# Minibinder variants against FlgD

The target was the basal-body rod modification protein FlgD from Betaproteobacteria.

Target sequence: MALNSVSPVSSATNGQAHINQQDFLKILLTQLNAQDPLKPMDNTAFVAQLAQFSQLAQTQELTASVNQLLAVQTAVQSVGLLGHVVSVVTGGATATGTVTDISVSGNAPVLTIHPTTGQDISGVALKQVFDIR

Starting minibinder: SREFFREIGARFNEPERELFRASLRMLRRDRRIVERTARDDLEELATGISPSGVPDPGARRVFLRDRVRRAREQAEILSTQIEILEIIL

In silico complex, binder last:
Amino acid sequence: MALNSVSPVSSATNGQAHINQQDFLKILLTQLNAQDPLKPMDNTAFVAQLAQFSQLAQTQELTASVNQLLAVQTAVQSVGLLGHVVSVVTGGATATGTVTDISVSGNAPVLTIHPTTGQDISGVALKQVFDIR
Amino acid sequence: SREFFREIGARFNEPERELFRASLRMLRRDRRIVERTARDDLEELATGISPSGVPDPGARRVFLRDRVRRAREQAEILSTQIEILEIIL
């Protein structure tokens, strides 16, 4: 099981101006670096921004742990498919074959289907399966 | 409160720590600027003579005393920021 190490979750969540942890840190420190020494930033505001950053970091850790738990849970659910004949929808067409491999390296299990004739079909998600024998 | 900042600091990798180190250098520079302003004002207050050699009127001395007070407050704010970054690092 491997989580996606590129953080599209932090940048793609809601799809708006969500700032990843490093970008938030850069913005915070840019404010500190750009302050007029003769009118320095309020220390209460600075500490509050550091606290917000700490909370963001904790939320990101929690999200990563939840994603890992979900991946394990889905992998456990999919193990029962090994060796079974399944029917899947791929590219708008249907295919039937035996599940020969399950890969759990991403957020969701990916199945390899061996049809009676032809080449193995890899990259099959659980949701593409519509019949199990 | 020192423990809070240590816990924050423990979350950062080396590239992020380098950003904090750069900010710390900038803050130390900023504090030196403020402290030099206060030192220069105190020297003028001690002589009573402007940098151009003209005796300071009473209004100038009041202004300088107020600016020294503000500079000390500003230096204290910057020193707190410096201390926080030192704990984080």

All structures and effects on binding here are a prediction model's estimates, presumably sensible but never measured.

## The binder's second and third helices

The first variant carried L27→M in binder helix 2, where the leucine rested against target L32. It was a poorer predicted binder than the starting design, which remained the current lead. No dependable bound arrangement emerged. A branched leucine may fit this hydrophobic spot better than a longer, more flexible methionine.

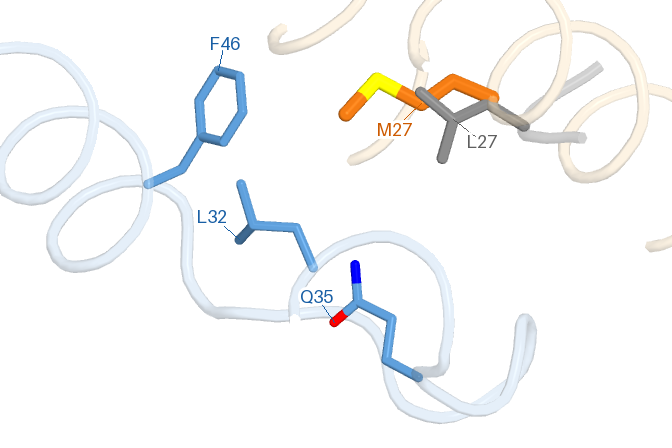
L27→M near target L32, Q35 and F46, with the old side chain in gray, the new one in orange and target residues in blue. In every panel, a dashed line is a polar contact in that particular model; the text goes by what most predictions agree on, which may be fewer bonds.

In binder helix 3, I84→K and I88→V changed the isoleucines that met target F46 and L50, respectively. The pair made a far poorer predicted binder and was dropped. The new side chains could not be placed reliably. A charge beside F46 and a shorter reach toward L50 could each weaken hydrophobic packing, but their effects were not separated.

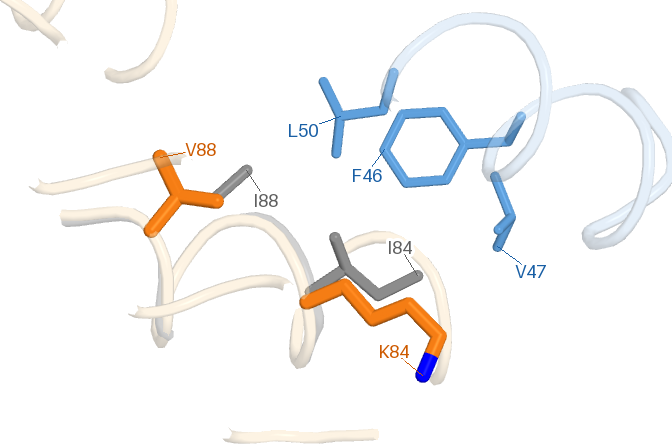
I84→K and I88→V with target F46, V47 and L50.

L78→Y replaced a helix 3 leucine that lay against target P40. Predicted binding was about the same, and the current lead stood. The tyrosine touched target P37 and P40 and hydrogen-bonded to the backbone of D36 and P37. Meanwhile, binder L27 and Q81 lost touch with target L32, as did binder V34 with target P37, which may have cancelled the local gain.

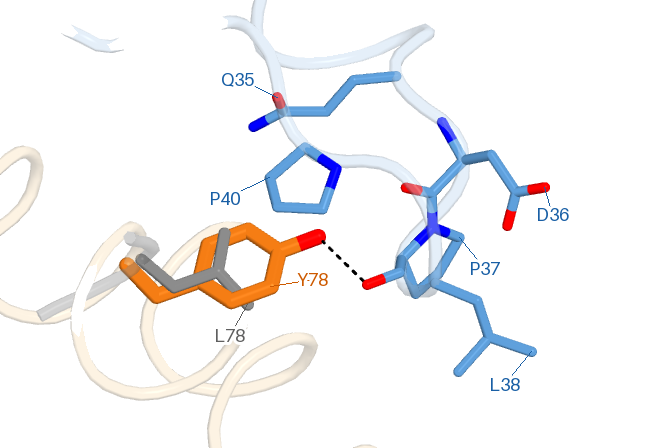
L78→Y beside target Q35, D36, P37, L38 and P40.

## The binder's first loop and the surrounding helices

Binder N13, in the loop between helices 1 and 2, only grazed target Q22. With N13→D, the design was neither a better nor a poorer predicted binder, so the mutation was not kept. The aspartate formed a hydrogen bond with target H18. Such a bond at the interface's edge probably adds little, since water can satisfy the same groups.

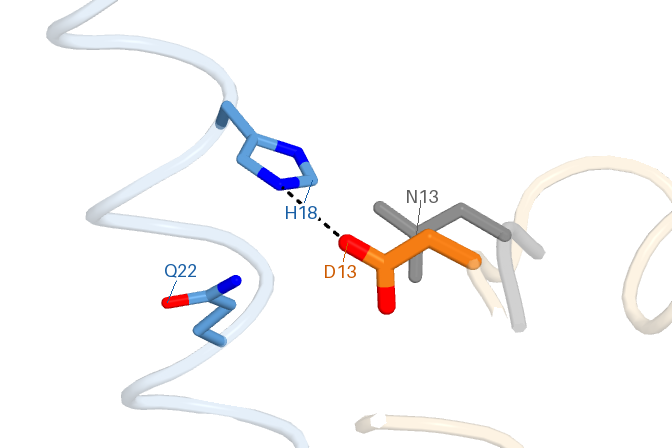
N13→D with target H18 and Q22.

The next variant combined R11→E in helix 1 with I88→G in helix 3. The arginine had contacted target A57 and formed a salt bridge with target E61, while the isoleucine had covered target L50. This was a far poorer predicted binder than the current lead and was set aside. Its position on the target was uncertain. Glutamate might repel E61, and glycine both removes a hydrophobic side chain and tends to destabilize helices, so either mutation could have been responsible.

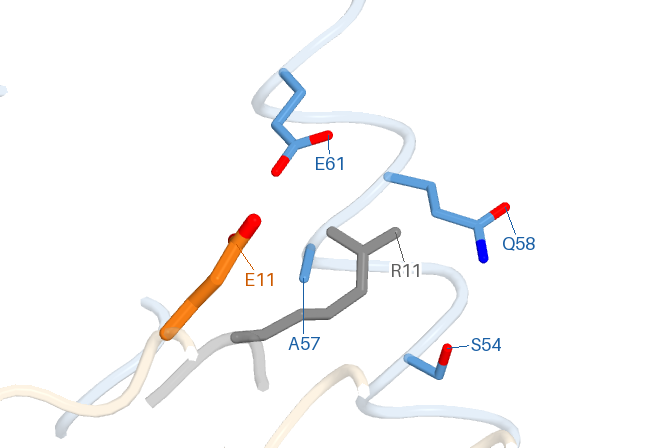
R11→E, laid onto the earlier design's pose, with target S54, A57, Q58 and E61.

D30→L put a hydrophobic side chain in helix 2, where the aspartate had touched target P37. The result was a far poorer predicted binder, and D30 stayed. No trustworthy complex was available to explain the loss.

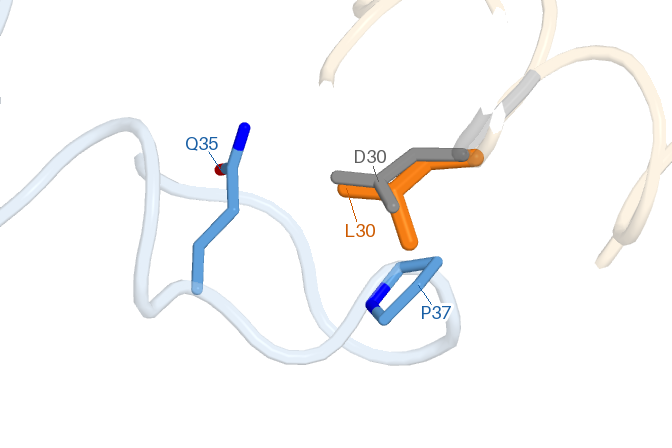
D30→L, overlaid on the earlier design's pose, with target Q35 and P37.

F12→M in the loop was paired with L27→M in helix 2. The phenylalanine had leaned on target L25 and F53, and the leucine on target L32. The variant came out a poorer predicted binder, leaving the starting design as the current lead. Its binding geometry was unresolved. Because L27→M had been unfavorable alone, it may account for the decline without any help from F12→M.

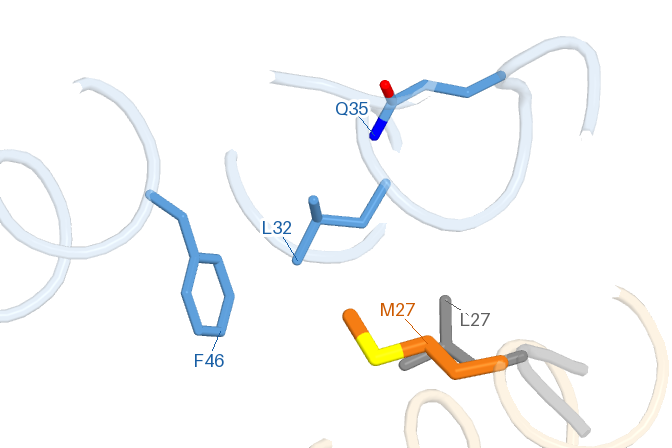
L27→M in the paired variant, with target L32, Q35 and F46.

## The target's L25–N33 helix and the stretch beyond it

S23→M replaced a small polar residue in binder helix 2 that had hydrogen-bonded to target N33. This variant was a better predicted binder and became the current lead. The methionine spread across target L25, L28, L29 and L32, and burying that leucine-rich face probably outweighed the lost hydrogen bond. Elsewhere, binder F4 reached target S54, and binder E16 met target H18 and hydrogen-bonded to it. Binder F12 and F20 drew away from target L25 and L29, respectively, and binder Q74 lost its bond to the target L38 backbone.

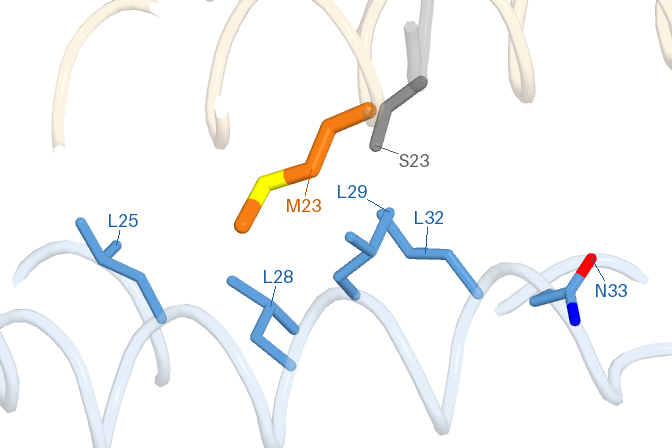
S23→M among target L25, L28, L29, L32 and N33.

On the M23 background, I77→L altered a helix 3 residue that only brushed target P40, M41, D42 and N43. A poorer predicted binder resulted, so isoleucine was retained. The leucine settled against target N43, while binder E16 lost its packing against target H18. Different side-chain branching may have shifted the fit, though the contacts gave no clear cause.

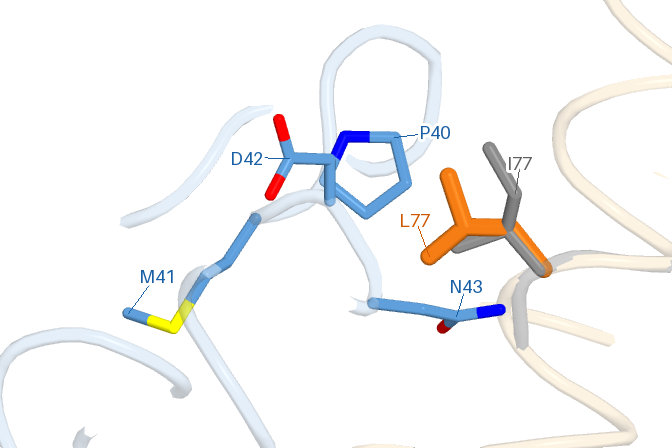
I77→L with target P40, M41, D42 and N43.

I33→R in helix 2 and T80→I in helix 3 changed residues that touched target P37 and N43, respectively. Together they gave a far poorer predicted binder, and neither was carried forward. The variant had no well-defined placement on the target. A bulky charged group beside proline or the loss of a hydroxyl beside asparagine might have been costly, but neither was tested alone.

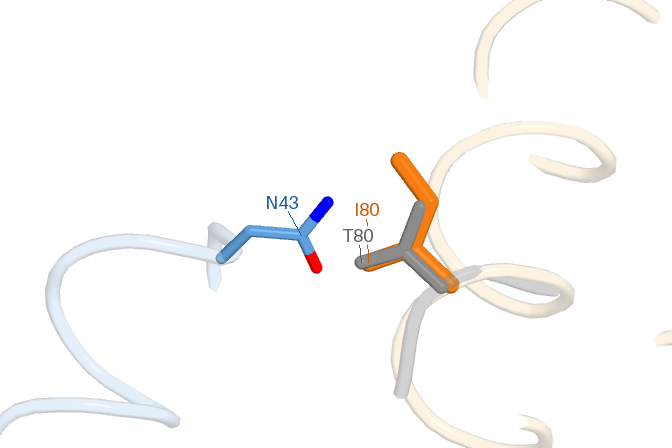
T80→I next to target N43.

Another variant joined N13→M with Q74→H. In the current lead, loop residue N13 lay against target H18 and hydrogen-bonded to it, and Q74 in helix 3 contacted target L38 and P40. It was a comparable predicted binder and was not adopted. M13 stayed against H18, while H74 kept the glutamine's contacts and bonded to the L38 backbone. Binder R11 also reached target Q58, and binder E16 stopped packing against H18. These small exchanges seem to have balanced out.

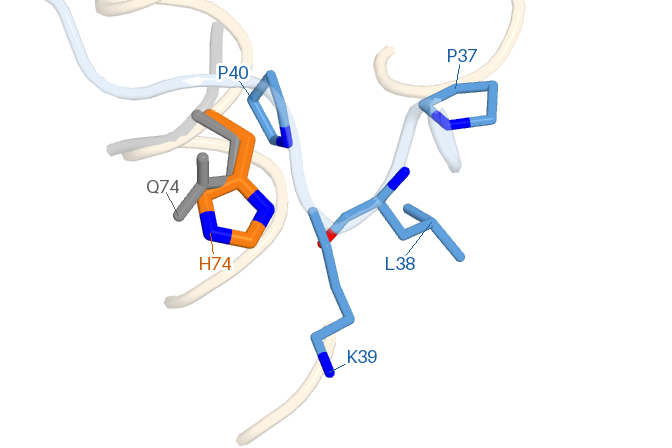
Q74→H with target P37, L38, K39 and P40.

M26→V shortened a helix 2 side chain that had rested on target N33. The change produced a better predicted binder, and the current lead now held both M23 and V26. The valine contacted target L32 as well as N33, and binder R29 gained a hydrogen bond to N33. A compact side chain plausibly extended the hydrophobic patch around M23 while leaving room for the arginine.

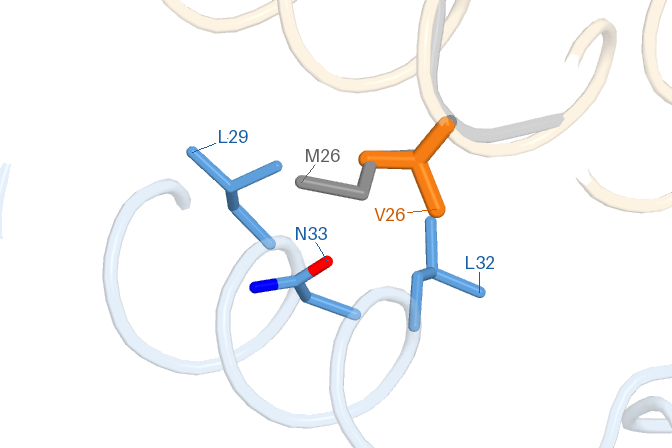
M26→V with target L29, L32 and N33.

## The target's phenylalanines and proline-containing loop

L85→Q introduced a polar amide in helix 3, where the leucine had met target F46. This was a poorer predicted binder than the current lead, which kept L85. Glutamine still touched F46, but an amide is probably a less suitable partner for that nonpolar ring. Farther off, target H18 lost its packing with binder N13 and its hydrogen bond with binder E16.

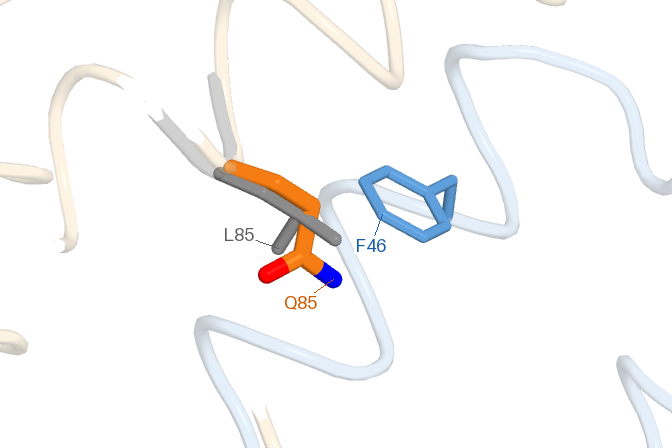
L85→Q beside target F46.

F12→L and L78→Y were then made together. In the current lead, loop residue F12 contacted target F53, and L78 in helix 3 contacted target P40. As a better predicted binder, this variant took over as the current lead. L12 held on to F53, while Y78 lay against target P37 and P40 and hydrogen-bonded to the P37 backbone. Binder I77 closed in on P40, although binder V34 and T37 lost contact with target P37 and L38, respectively. Tyrosine's ring and hydroxyl may suit a loop of prolines and exposed backbone. However, L78→Y alone had made little difference in the starting design, so the gain could reflect L12, the pairing or the newer background.

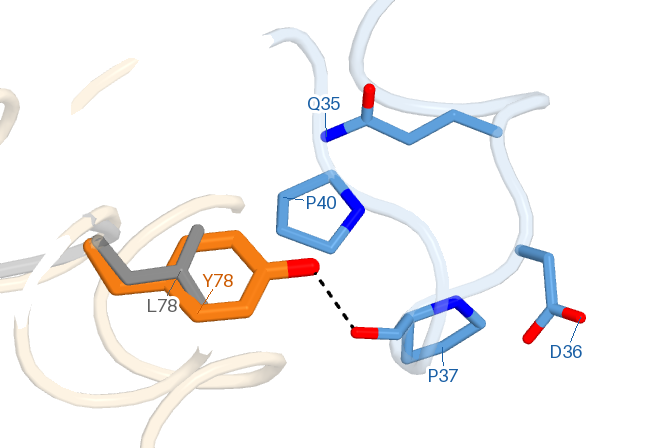
L78→Y with target Q35, D36, P37 and P40.

## Along binder helix 2 and around target P37

L19→E in helix 2 came with Q74→A in helix 3. The leucine had touched target Q22, L25 and K26, and the glutamine had met target L38 and P40, again bonding to the L38 backbone. Predicted binding hardly moved, and neither mutation was kept. E19 still reached L25 and K26, and A74 preserved the packing without the hydrogen bond. Binder V34 and R67 picked up target P37 and L38, respectively, perhaps offsetting the losses, which included the contact between binder I88 and target L50.

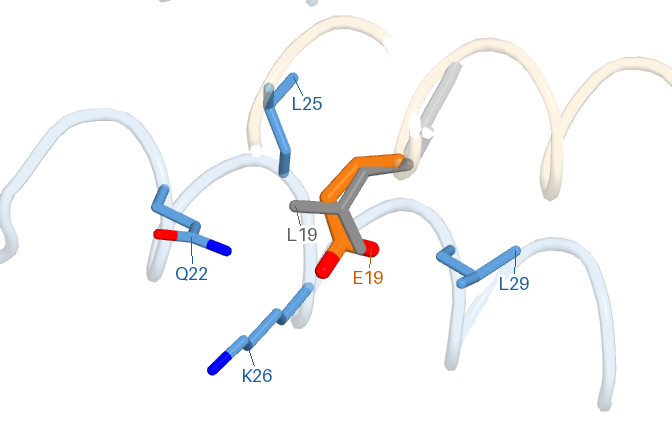
L19→E with target Q22, L25, K26 and L29.

D30→M changed the helix 2 aspartate beside target P37. The variant was about as good a predicted binder as the current lead, which stayed in place. Methionine reached target N33, Q35 and P37, while binder I88 slipped off target L50. The earlier loss with leucine may therefore have reflected shape more than the missing charge, though the backgrounds differed.

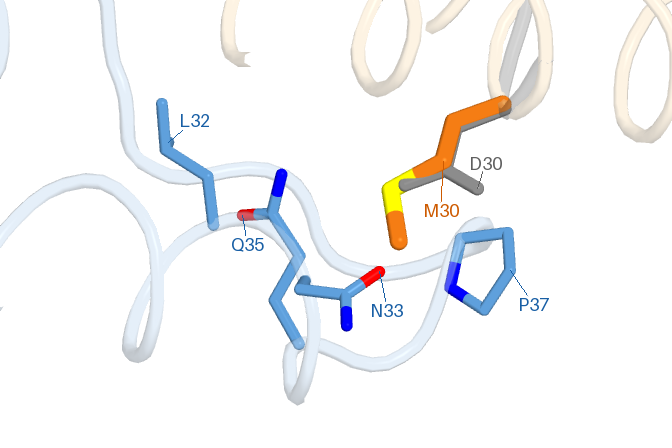
D30→M with target L32, N33, Q35 and P37.

I33→E placed an acid in helix 2, where the isoleucine had sat against target P37. Modelled binding was essentially unchanged, and I33 was retained. Glutamate maintained the contact, suggesting that this position did not strictly need a hydrophobic residue.

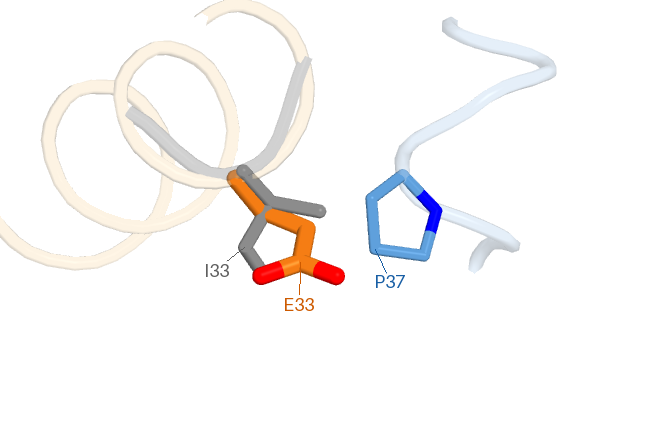
I33→E beside target P37.

## The whole interface

The best design carried F12→L, S23→M, M26→V and L78→Y. It was a far better predicted binder than the starting design, and its interface was modelled with confidence.

Final sequence: SREFFREIGARLNEPERELFRAMLRVLRRDRRIVERTARDDLEELATGISPSGVPDPGARRVFLRDRVRRAREQAEIYSTQIEILEIIL

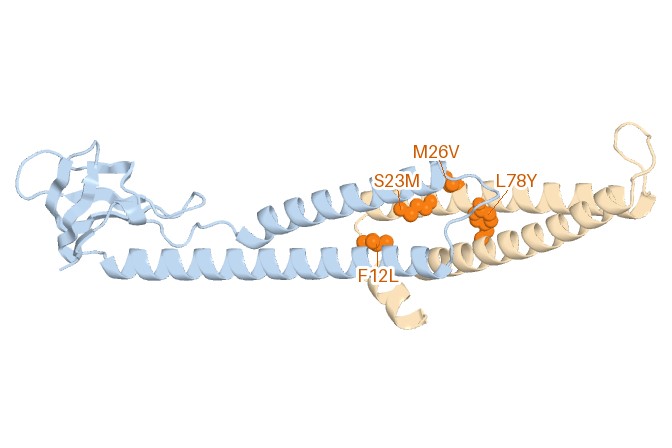
The final complex, with the target in pale blue, the binder in pale orange and side chains that differ from the start as orange spheres.

The predictions favored hydrophobic coverage of the target's helices. The clearest gains came from a long nonpolar side chain at binder position 23, spanning target L25, L28, L29 and L32, and a compact one at position 26, beside target L32 and N33. Leucine was preferred to methionine at binder position 27. Binder F5, I8, L12, F20, I84, L85 and I88 covered the target's F46, L50 and F53 surface.

Along the target's P37–N43 stretch, the favored design combined packing with hydrogen bonds. Binder Y78, Q74 and Q81 bonded to the backbone of target P37, L38 and M41, respectively, although the Q74 bond appeared dispensable. Binder positions 13 and 19 tolerated the replacements tried, and additional contacts alone did not ensure better predicted binding.

The predictions argued against leucine at binder positions 30 and 77 and glutamine at 85. They also disfavored I84→K with I88→V, R11→E with I88→G, and I33→R with T80→I, each judged only as a pair. Overall, they favored keeping the side chains that face target F46 and L50 large and nonpolar.